The target is an ACT domain-containing protein from Colwelliaceae.

Target sequence: MALTLKRLNESFTIHRLSKERDIPDQVFTAPIYFIAKTFNEVSIVLPENIKINSDAIETNWQALEVVGPLDFSLTGILSRIATLLANESISIFAISTFDTDYILVKKEAISAAIETLKLNDYNVIE

Starting minibinder sequence: SSRRARVRRVLSDLGAELRRRYGDDLDFAAGPQEPDGEYVLLMSPKRPPESEEERRRLRAIFEDAERLFAEAVARIN

Computed backbone of the complex, before any changes:
Amino acid sequence: MALTLKRLNESFTIHRLSKERDIPDQVFTAPIYFIAKTFNEVSIVLPENIKINSDAIETNWQALEVVGPLDFSLTGILSRIATLLANESISIFAISTFDTDYILVKKEAISAAIETLKLNDYNVIE
Amino acid sequence: SSRRARVRRVLSDLGAELRRRYGDDLDFAAGPQEPDGEYVLLMSPKRPPESEEERRRLRAIFEDAERLFAEAVARIN
């Protein structure tokens, strides 16, 4: 059974803030975002057109969403994809939620990432 | 060992509770990011907000989730 990934239209920025900082109101205006809070910091993934002040920023990220078919026995999906892309020297930023997984890659690497996935029996919708 | 297992259970229960409270509007994770990631509380919207009131609600939900995350972790330590 071939797993399907979907390339999202947006380009993303990844922001880092200290845990003491309030989340900027602009974050909650975005149609898509990811707020990840750890014990020491906050990471915010935003469409590039949403501008906020932060302690660090990484630009030019593209996203692949794992859309299905999903099976609870496939909890290692993200690990397998990360390994495939690492073998091609493609760095990723991974986001795993209860409902789905996202794999972010740099804009300059997205075409190679998609090609690698297709060669390894993944279906990718652009 | 047993502490890591307790943390995972506590954060898994938190994630399930947040999904019960807010899961129609928001996607959550609470626990380690695979494969050997840091413990996180993650939140994203399921759809774009349509109003200022909805944006304020999403912030309030995030603040509630953050408080519950901090309380859950504190109970383990």
């Amino acid at each position: 059974m071939a797993l399907t990934l979907k390339r999202l239209n947006e380009s993303f920025t990844i922001h880092r803030l200290s845990k003491e900082r309030d989340i900027p109101d602009q974050v909650f205006t975005a149609p898509i975002y990811f707020i990840a809070k750890t014990f020491n910091e906050v990471s915010i993934v935003l469409p590039e057109n949403i501008k906020i002040n932060s302690d660090a920023i990484e630009t030019n990220w593209q996203a692949l969403e794992v859309v299905g078919p999903l099976d609870f026995s496939l909890t290692g999906i993200l690990s397998r994809i990360a390994t495939l892309l690492a073998n091609e020297s493609i760095s990723i930023f991974a986001i795993s939620t209860f409902d789905t997984d996202y794999i972010l890659v740099k804009k300059e690497a997205i075409s190679a990432a998609i090609e690698t996935l297709k060669l390894n029996d993944y279906n990718v919708i652009e | 060992s047993s502490r890591r297992a307790r943390v995972r259970r506590v954060l898994s229960d938190l994630g399930a509770e947040l999904r019960r409270r807010y899961g129609d509007d928001l996607d959550f994770a609470a626990g380690p990011q695979e494969p050997d990631g840091e413990y996180v509380l993650l939140m994203s919207p399921k759809r774009p907000p349509e109003s200022e009131e909805e944006r304020r609600r999403l912030r309030a939900i995030f603040e509630d989730a953050e408080r519950l995350f901090a309380e859950a972790v504190a109970r383990i330590n």

The complexes described here are computer models, and every binding outcome is a prediction drawn from them rather than a measurement.

The first mutant, Y39→R, ranks far lower than the starting design, which remains the parent sequence. The binder's Y39 lies in a loop and only grazes target K37, T38 and F39. With arginine, the complex cannot be modeled reliably, so there are no new contacts to interpret. A positive charge near target K37 may be unwelcome, or the tyrosine may support the binder's own structure.

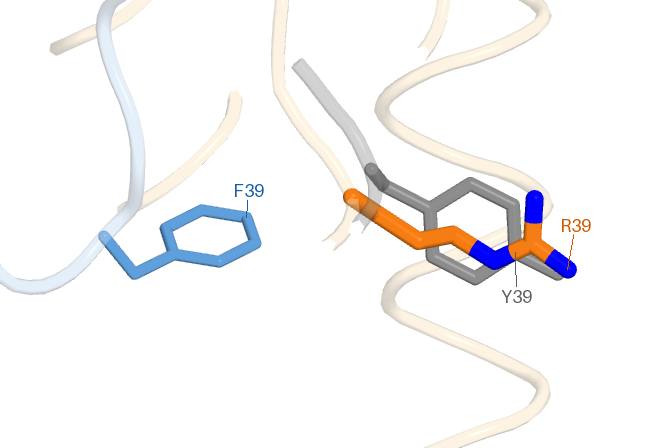
The binder edit Y39→R near target F39, with the old side chain in gray, the new one in orange and target residues in blue. These views use one predicted model apiece and draw its polar contacts as dashes; the text counts only contacts that most of the models share.

P49→N leaves the ranking about where it was. This loop proline of the binder rests against target T29, whereas asparagine merely brushes target F28. Since the contact with T29 can go at no evident cost, it probably contributes little. The parent sequence keeps its proline.

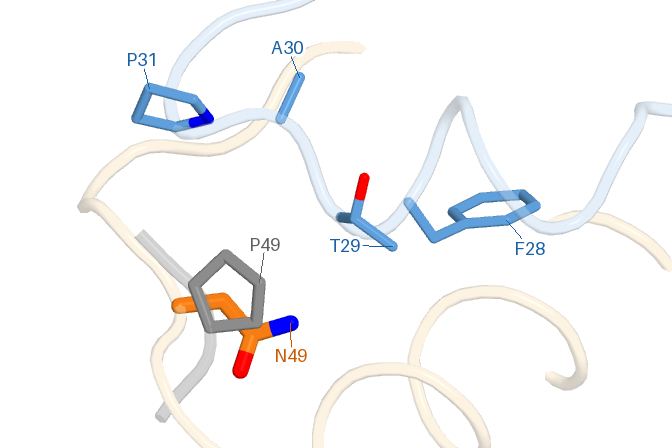
The binder edit P49→N with target F28, T29, A30 and P31.

Reversing a charge with E38→R is expected to have little effect on affinity, and the edit is not kept. From its loop, the binder's E38 touches target T38 and forms a hydrogen bond with it. Arginine finds no lasting partner, although binder M43 gains a contact with target Y33. The hydrogen bond appears dispensable, as is common where water can replace a polar partner.

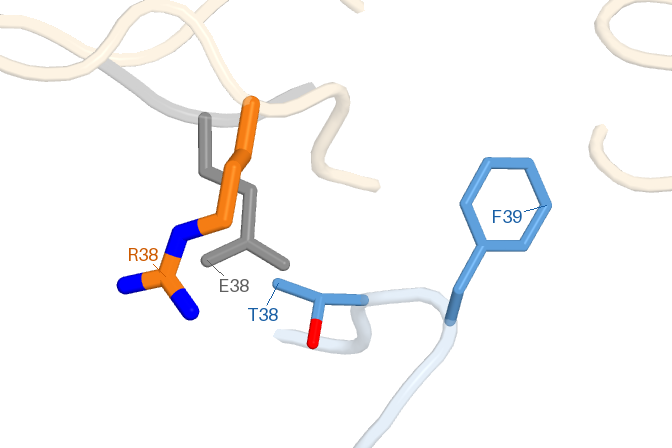
The binder edit E38→R with target T38 and F39.

The L42→I mutant outperforms the parent sequence in silico and takes its place. Position 42 lies in the binder's second strand, which pairs with the target strand containing I35 and K37. Leucine contacts target I95 and T97, while isoleucine contacts A36 and I95. Nearby, binder Y39 settles against target F39, V40 reaches target K37, and S44 forms a hydrogen bond to the backbone of target Y33. Isoleucine branches at its β-carbon and favors an extended backbone, so it may seat the strand better while preserving a hydrophobic contact.

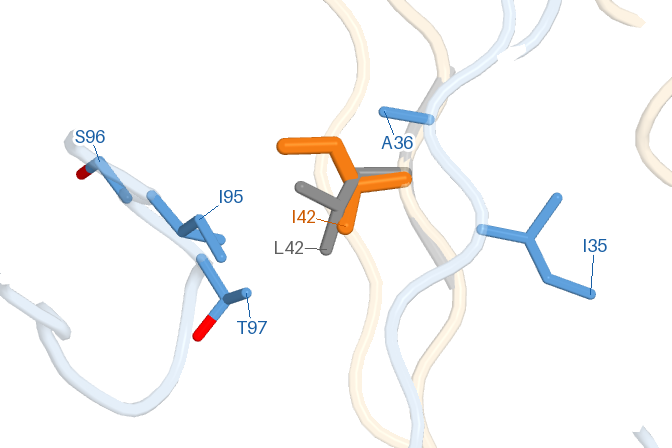
The binder edit L42→I with target I35, A36, I95, S96 and T97.

L58→Q is expected to enhance affinity, and this mutant becomes the parent sequence. In the binder's second helix, leucine makes only glancing contact with target F28 and Y33. Glutamine lies against the F28 ring and forms a hydrogen bond with Y33, while binder P49 loses its contact with target T29 and binder F62 loses its contact with target F28. Glutamine plausibly suits this aromatic pair because it offers both a short nonpolar stem and a polar tip.

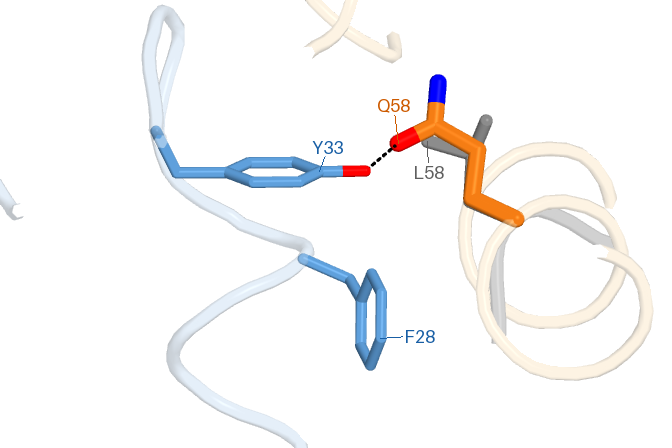
The binder edit L58→Q with target F28 and Y33.

With K46→A, predicted affinity falls sharply, so lysine stays. The binder's K46, in the loop after the second strand, forms a salt bridge with target D99, which alanine can neither reach nor complement. Binder Q33 also loses its hold on target S96, and a new hydrogen bond from binder E38 to target N40 does not compensate. The positive charge may be especially useful because binder D27 sits close to D99, and lysine could offset the repulsion between the two acids.

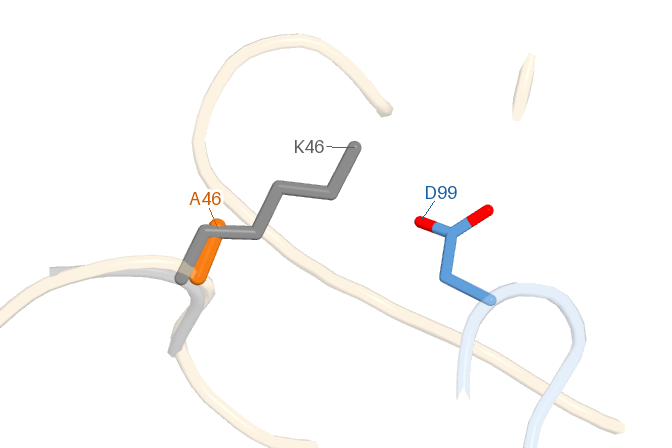
The binder edit K46→A with target D99.

The R55→K mutant ranks level with the parent sequence and is not adopted. Both side chains extend from the binder's second helix to lie against target F28 and T29. That contact evidently does not require arginine's guanidinium group, and the hydrocarbon stem common to the two residues may be enough.

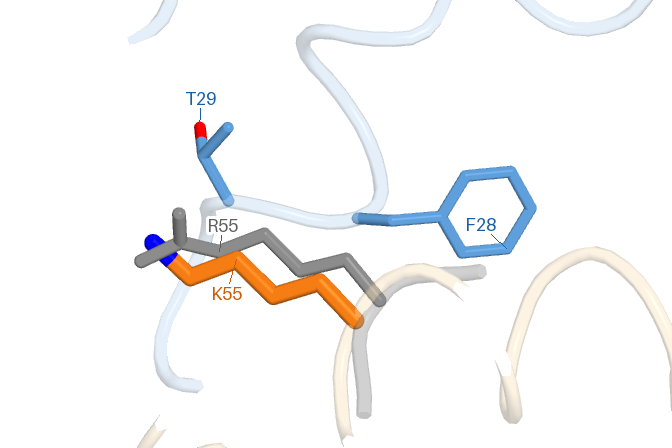
The binder edit R55→K with target F28 and T29.

F28→Y, in the binder's first strand, underperforms in silico by a wide margin and is discarded. The binder's F28 forms a main-chain hydrogen bond with target F98, and tyrosine retains it, so the contacts do not explain the drop. One possibility is that the phenylalanine ring fits snugly within the binder, where an added hydroxyl would disturb the structure that presents this strand.

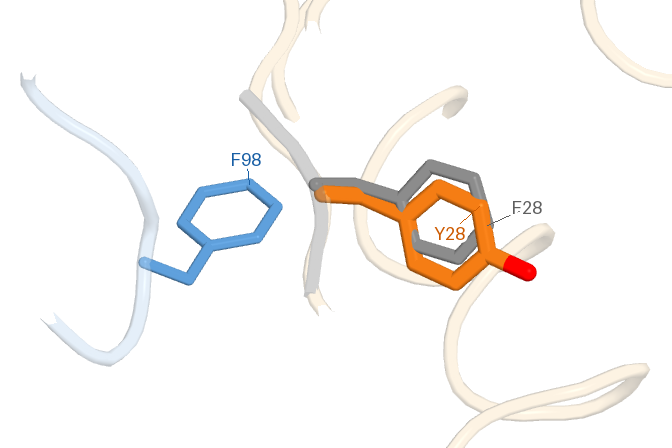
The binder edit F28→Y with target F98.

Predicted affinity is essentially unchanged by K46→R, and the parent sequence stands. Arginine preserves the salt bridge from this binder loop to target D99. Some other contacts lapse, namely binder D27 with target T97, binder F28 with the backbone of target F98, and binder Q33 with the backbone of target S96. Read alongside the alanine mutant, this suggests that position 46 needs a positive charge within reach of D99 and that either basic residue can supply it.

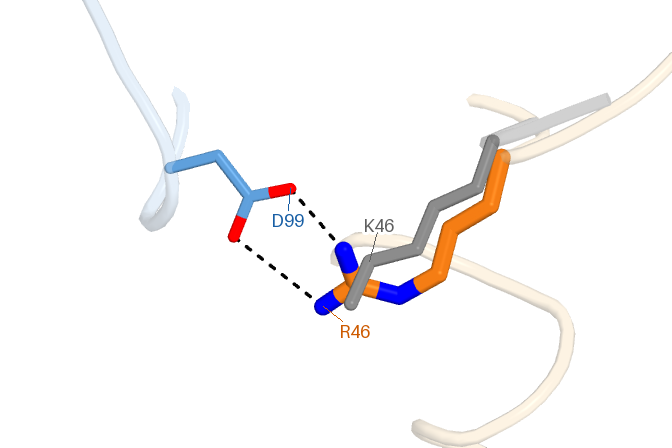
The binder edit K46→R with target D99.

F69→Q is expected to reduce affinity and is not carried forward. The phenylalanine, on the binder's second helix, rests against target T38, whereas glutamine just skims target K37. The likely cost is the loss of a broad nonpolar surface, which a flexible amide with no hydrogen-bonding partner on the target does not replace.

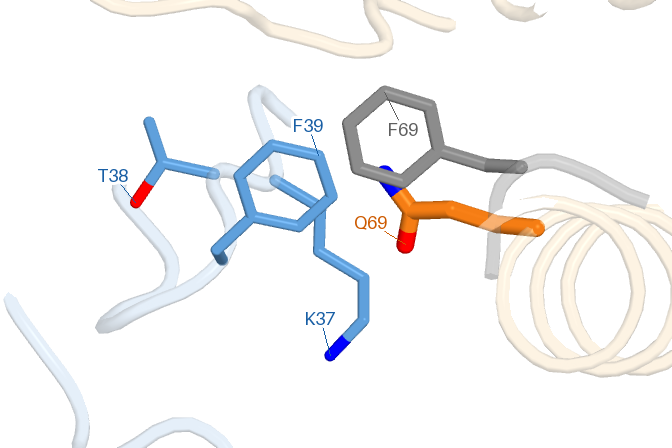
The binder edit F69→Q with target K37, T38 and F39.

The binder mutant F28→T ranks lower than the parent sequence, so phenylalanine is retained. Threonine generally suits a strand, and it keeps the main-chain hydrogen bond to target F98, leaving the contacts again without an explanation. Both a smaller and a slightly larger hydroxyl-bearing residue fare worse here, which suggests that the binder depends on the shape and nonpolar character of phenylalanine.

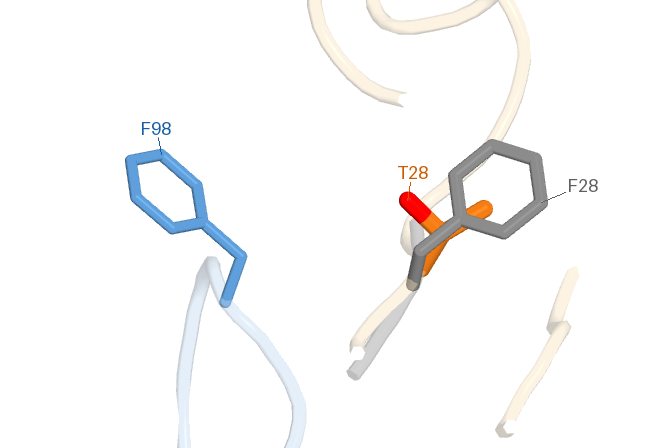
The binder edit F28→T with target F98.

R55→I neither outperforms nor underperforms in silico, and arginine stays. Isoleucine maintains the second helix's contacts with target F28 and T29. Elsewhere, binder M43, P45 and P49 pick up contacts with target F28, I32 and T29, respectively, and binder Q33 loosens against target S96. With arginine, lysine and isoleucine all comparable, position 55 seems to offer nonpolar surface rather than a necessary charge.

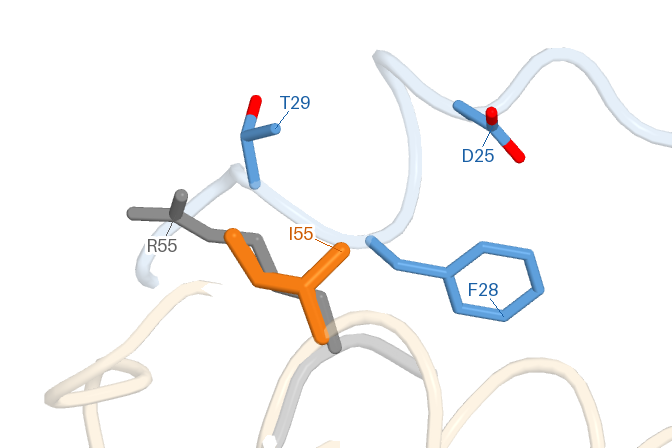
The binder edit R55→I with target D25, F28 and T29.

A70→L ranks higher, and the mutant becomes the parent sequence. Alanine at this point on the binder's second helix has no persistent contact with the target. Leucine reaches both target K37 and F39, and binder I42 gains a contact with target T97. The larger side chain probably fills open space beside the F39 ring and the hydrocarbon part of K37, burying more nonpolar surface with a residue that is comfortable in a helix.

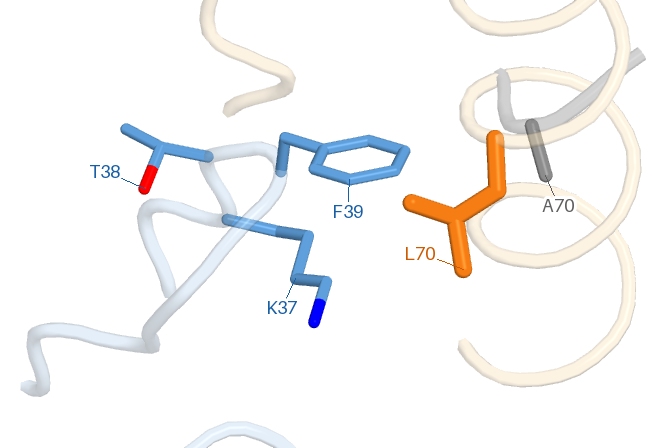
The binder edit A70→L with target K37, T38 and F39.

A large reduction in affinity is expected from L41→D, which is rejected. In the binder's second strand, both residues form a main-chain hydrogen bond with target K37, but aspartate gains no salt bridge to that lysine. Binder I42 loses contact with target I95 and T97, and binder F28 loses its hydrogen bond to target F98, although binder D27, F62 and F69 gain contacts. Aspartate is a poor strand former and is costly to bury, so it may unsettle the sheet that carries the interface.

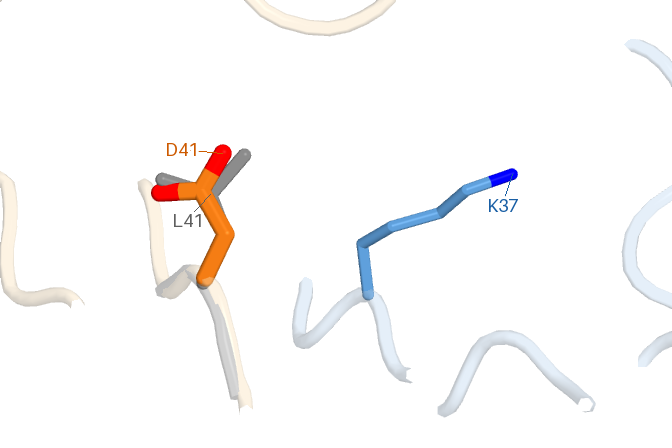
The binder edit L41→D with target K37.

The P49→F mutant ranks about the same as the parent sequence and is set aside. By now the binder's loop proline only brushes target F28 and A30, and phenylalanine makes no sustained contact despite its size. Binder P45, K46 and Q58 draw against target I32, D99 and Y33, respectively, without a net benefit. Like the asparagine mutant, this one suggests that position 49 is peripheral.

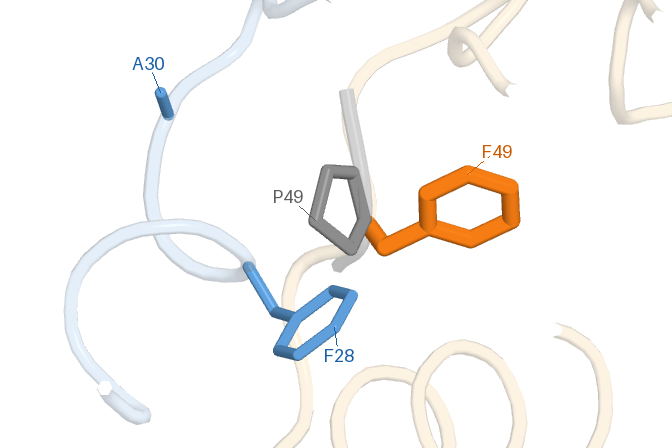
The binder edit P49→F with target F28 and A30.

Q58→Y brings no appreciable change in predicted affinity, so glutamine is kept. Tyrosine on the binder's second helix only lightly touches target F28 and Y33, giving up glutamine's closer contact and hydrogen bond, while binder S44 gains a hydrogen bond to the backbone of target Y33. Glutamine's own hydrogen bond therefore cannot be essential. Both residues that fare well here carry a polar group, which may suit the site better than leucine, although the contacts do not settle the matter.

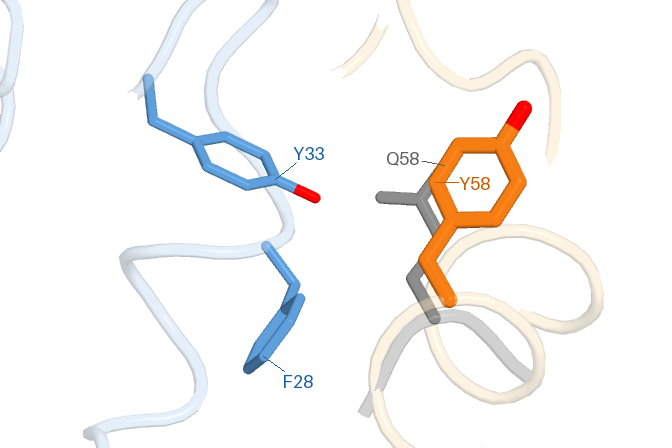
The binder edit Q58→Y with target F28 and Y33.

For F62→Y, the in silico result matches that of the parent sequence, which is retained. The phenylalanine projects from the binder's second helix onto target I23, I35 and K37. Tyrosine keeps the two isoleucine contacts but not the one with K37, and binder I42 slips away from target T97. An aromatic ring against the isoleucines seems sufficient, and the hydroxyl is tolerated here as it is not at binder position 28.

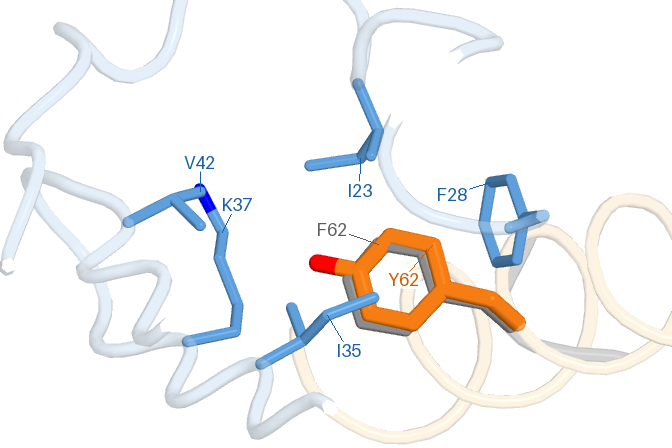
The binder edit F62→Y with target I23, F28, I35, K37 and V42.

E66→F is expected to leave affinity about the same and is not taken up. The glutamate, on the binder's second helix, lies along target K37 and forms a salt bridge with it. Phenylalanine exchanges that pairing for contact with K37 and T38. Binder E38, V40 and S44 gain interactions, while I42 and F69 lose some. The added nonpolar contact may balance the lost salt bridge, which appears more replaceable than the one to target D99.

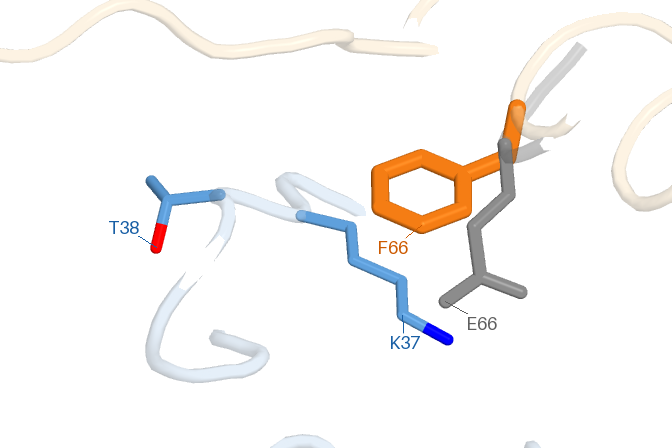
The binder edit E66→F with target K37 and T38.

The M43→R mutant underperforms the parent sequence in silico and is dropped. Methionine, in the binder's second strand, lies against target Y33 and forms a main-chain hydrogen bond with target I35. Arginine retains only the hydrogen bond. Binder I42 loses contact with target A36 and T97, and binder F62 shifts from target I23 to F28, while binder D27 and S44 gain hydrogen bonds to the target backbone. A charged group probably fits poorly in this largely nonpolar region and displaces its neighbors.

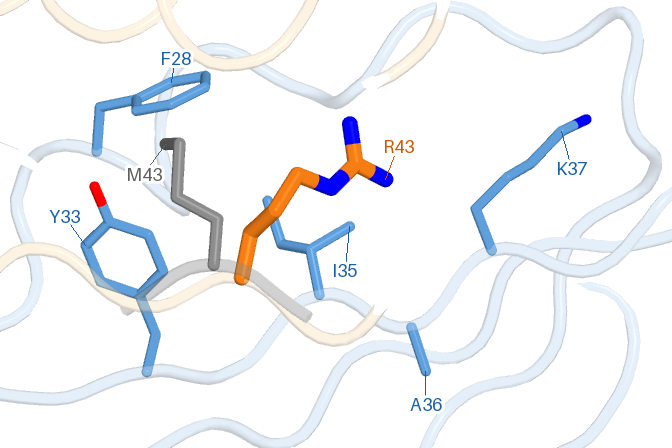
The binder edit M43→R with target F28, Y33, I35, A36 and K37.

The best design overall carries L42→I/L58→Q/A70→L. It ranks far higher than the starting design, and its interface is modeled with confidence.

Final sequence: SSRRARVRRVLSDLGAELRRRYGDDLDFAAGPQEPDGEYVLIMSPKRPPESEEERRRQRAIFEDAERLFLEAVARIN

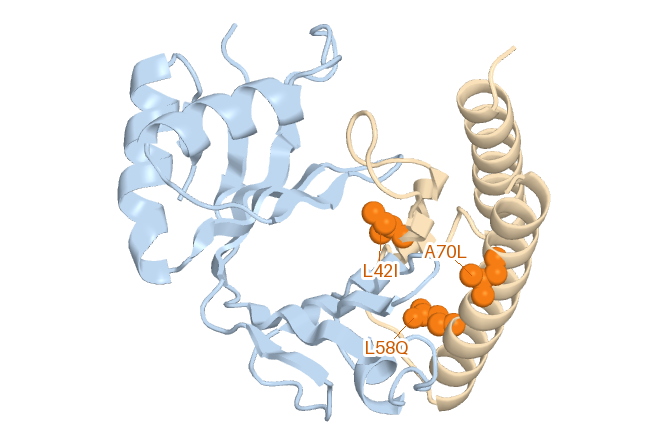
The final complex, with the target in pale blue, the binder in pale orange and the side chains that differ from the start as orange spheres.

Against this target, the predictions favor a binder whose second strand pairs with the backbone of target I35 and K37 and carries hydrophobic side chains: leucine at 41, isoleucine at 42 against target A36, I95 and T97, and methionine at 43 against target Y33. Along the binder's second helix, they favor glutamine or tyrosine at 58, an aromatic ring at 62 against target I23 and I35, and large nonpolar residues at 69 and 70 over target K37, T38 and F39. Binder position 46 does best with lysine or arginine facing target D99, while positions 38, 49, 55 and 66 tolerate quite different chemistries.

The models disfavor putting aspartate at binder position 41 or arginine at 39 or 43, removing the charge at 46, and replacing the ring at 69 with glutamine. They also favor leaving the binder's F28 alone, since keeping its main-chain bond to target F98 is not enough to preserve predicted affinity.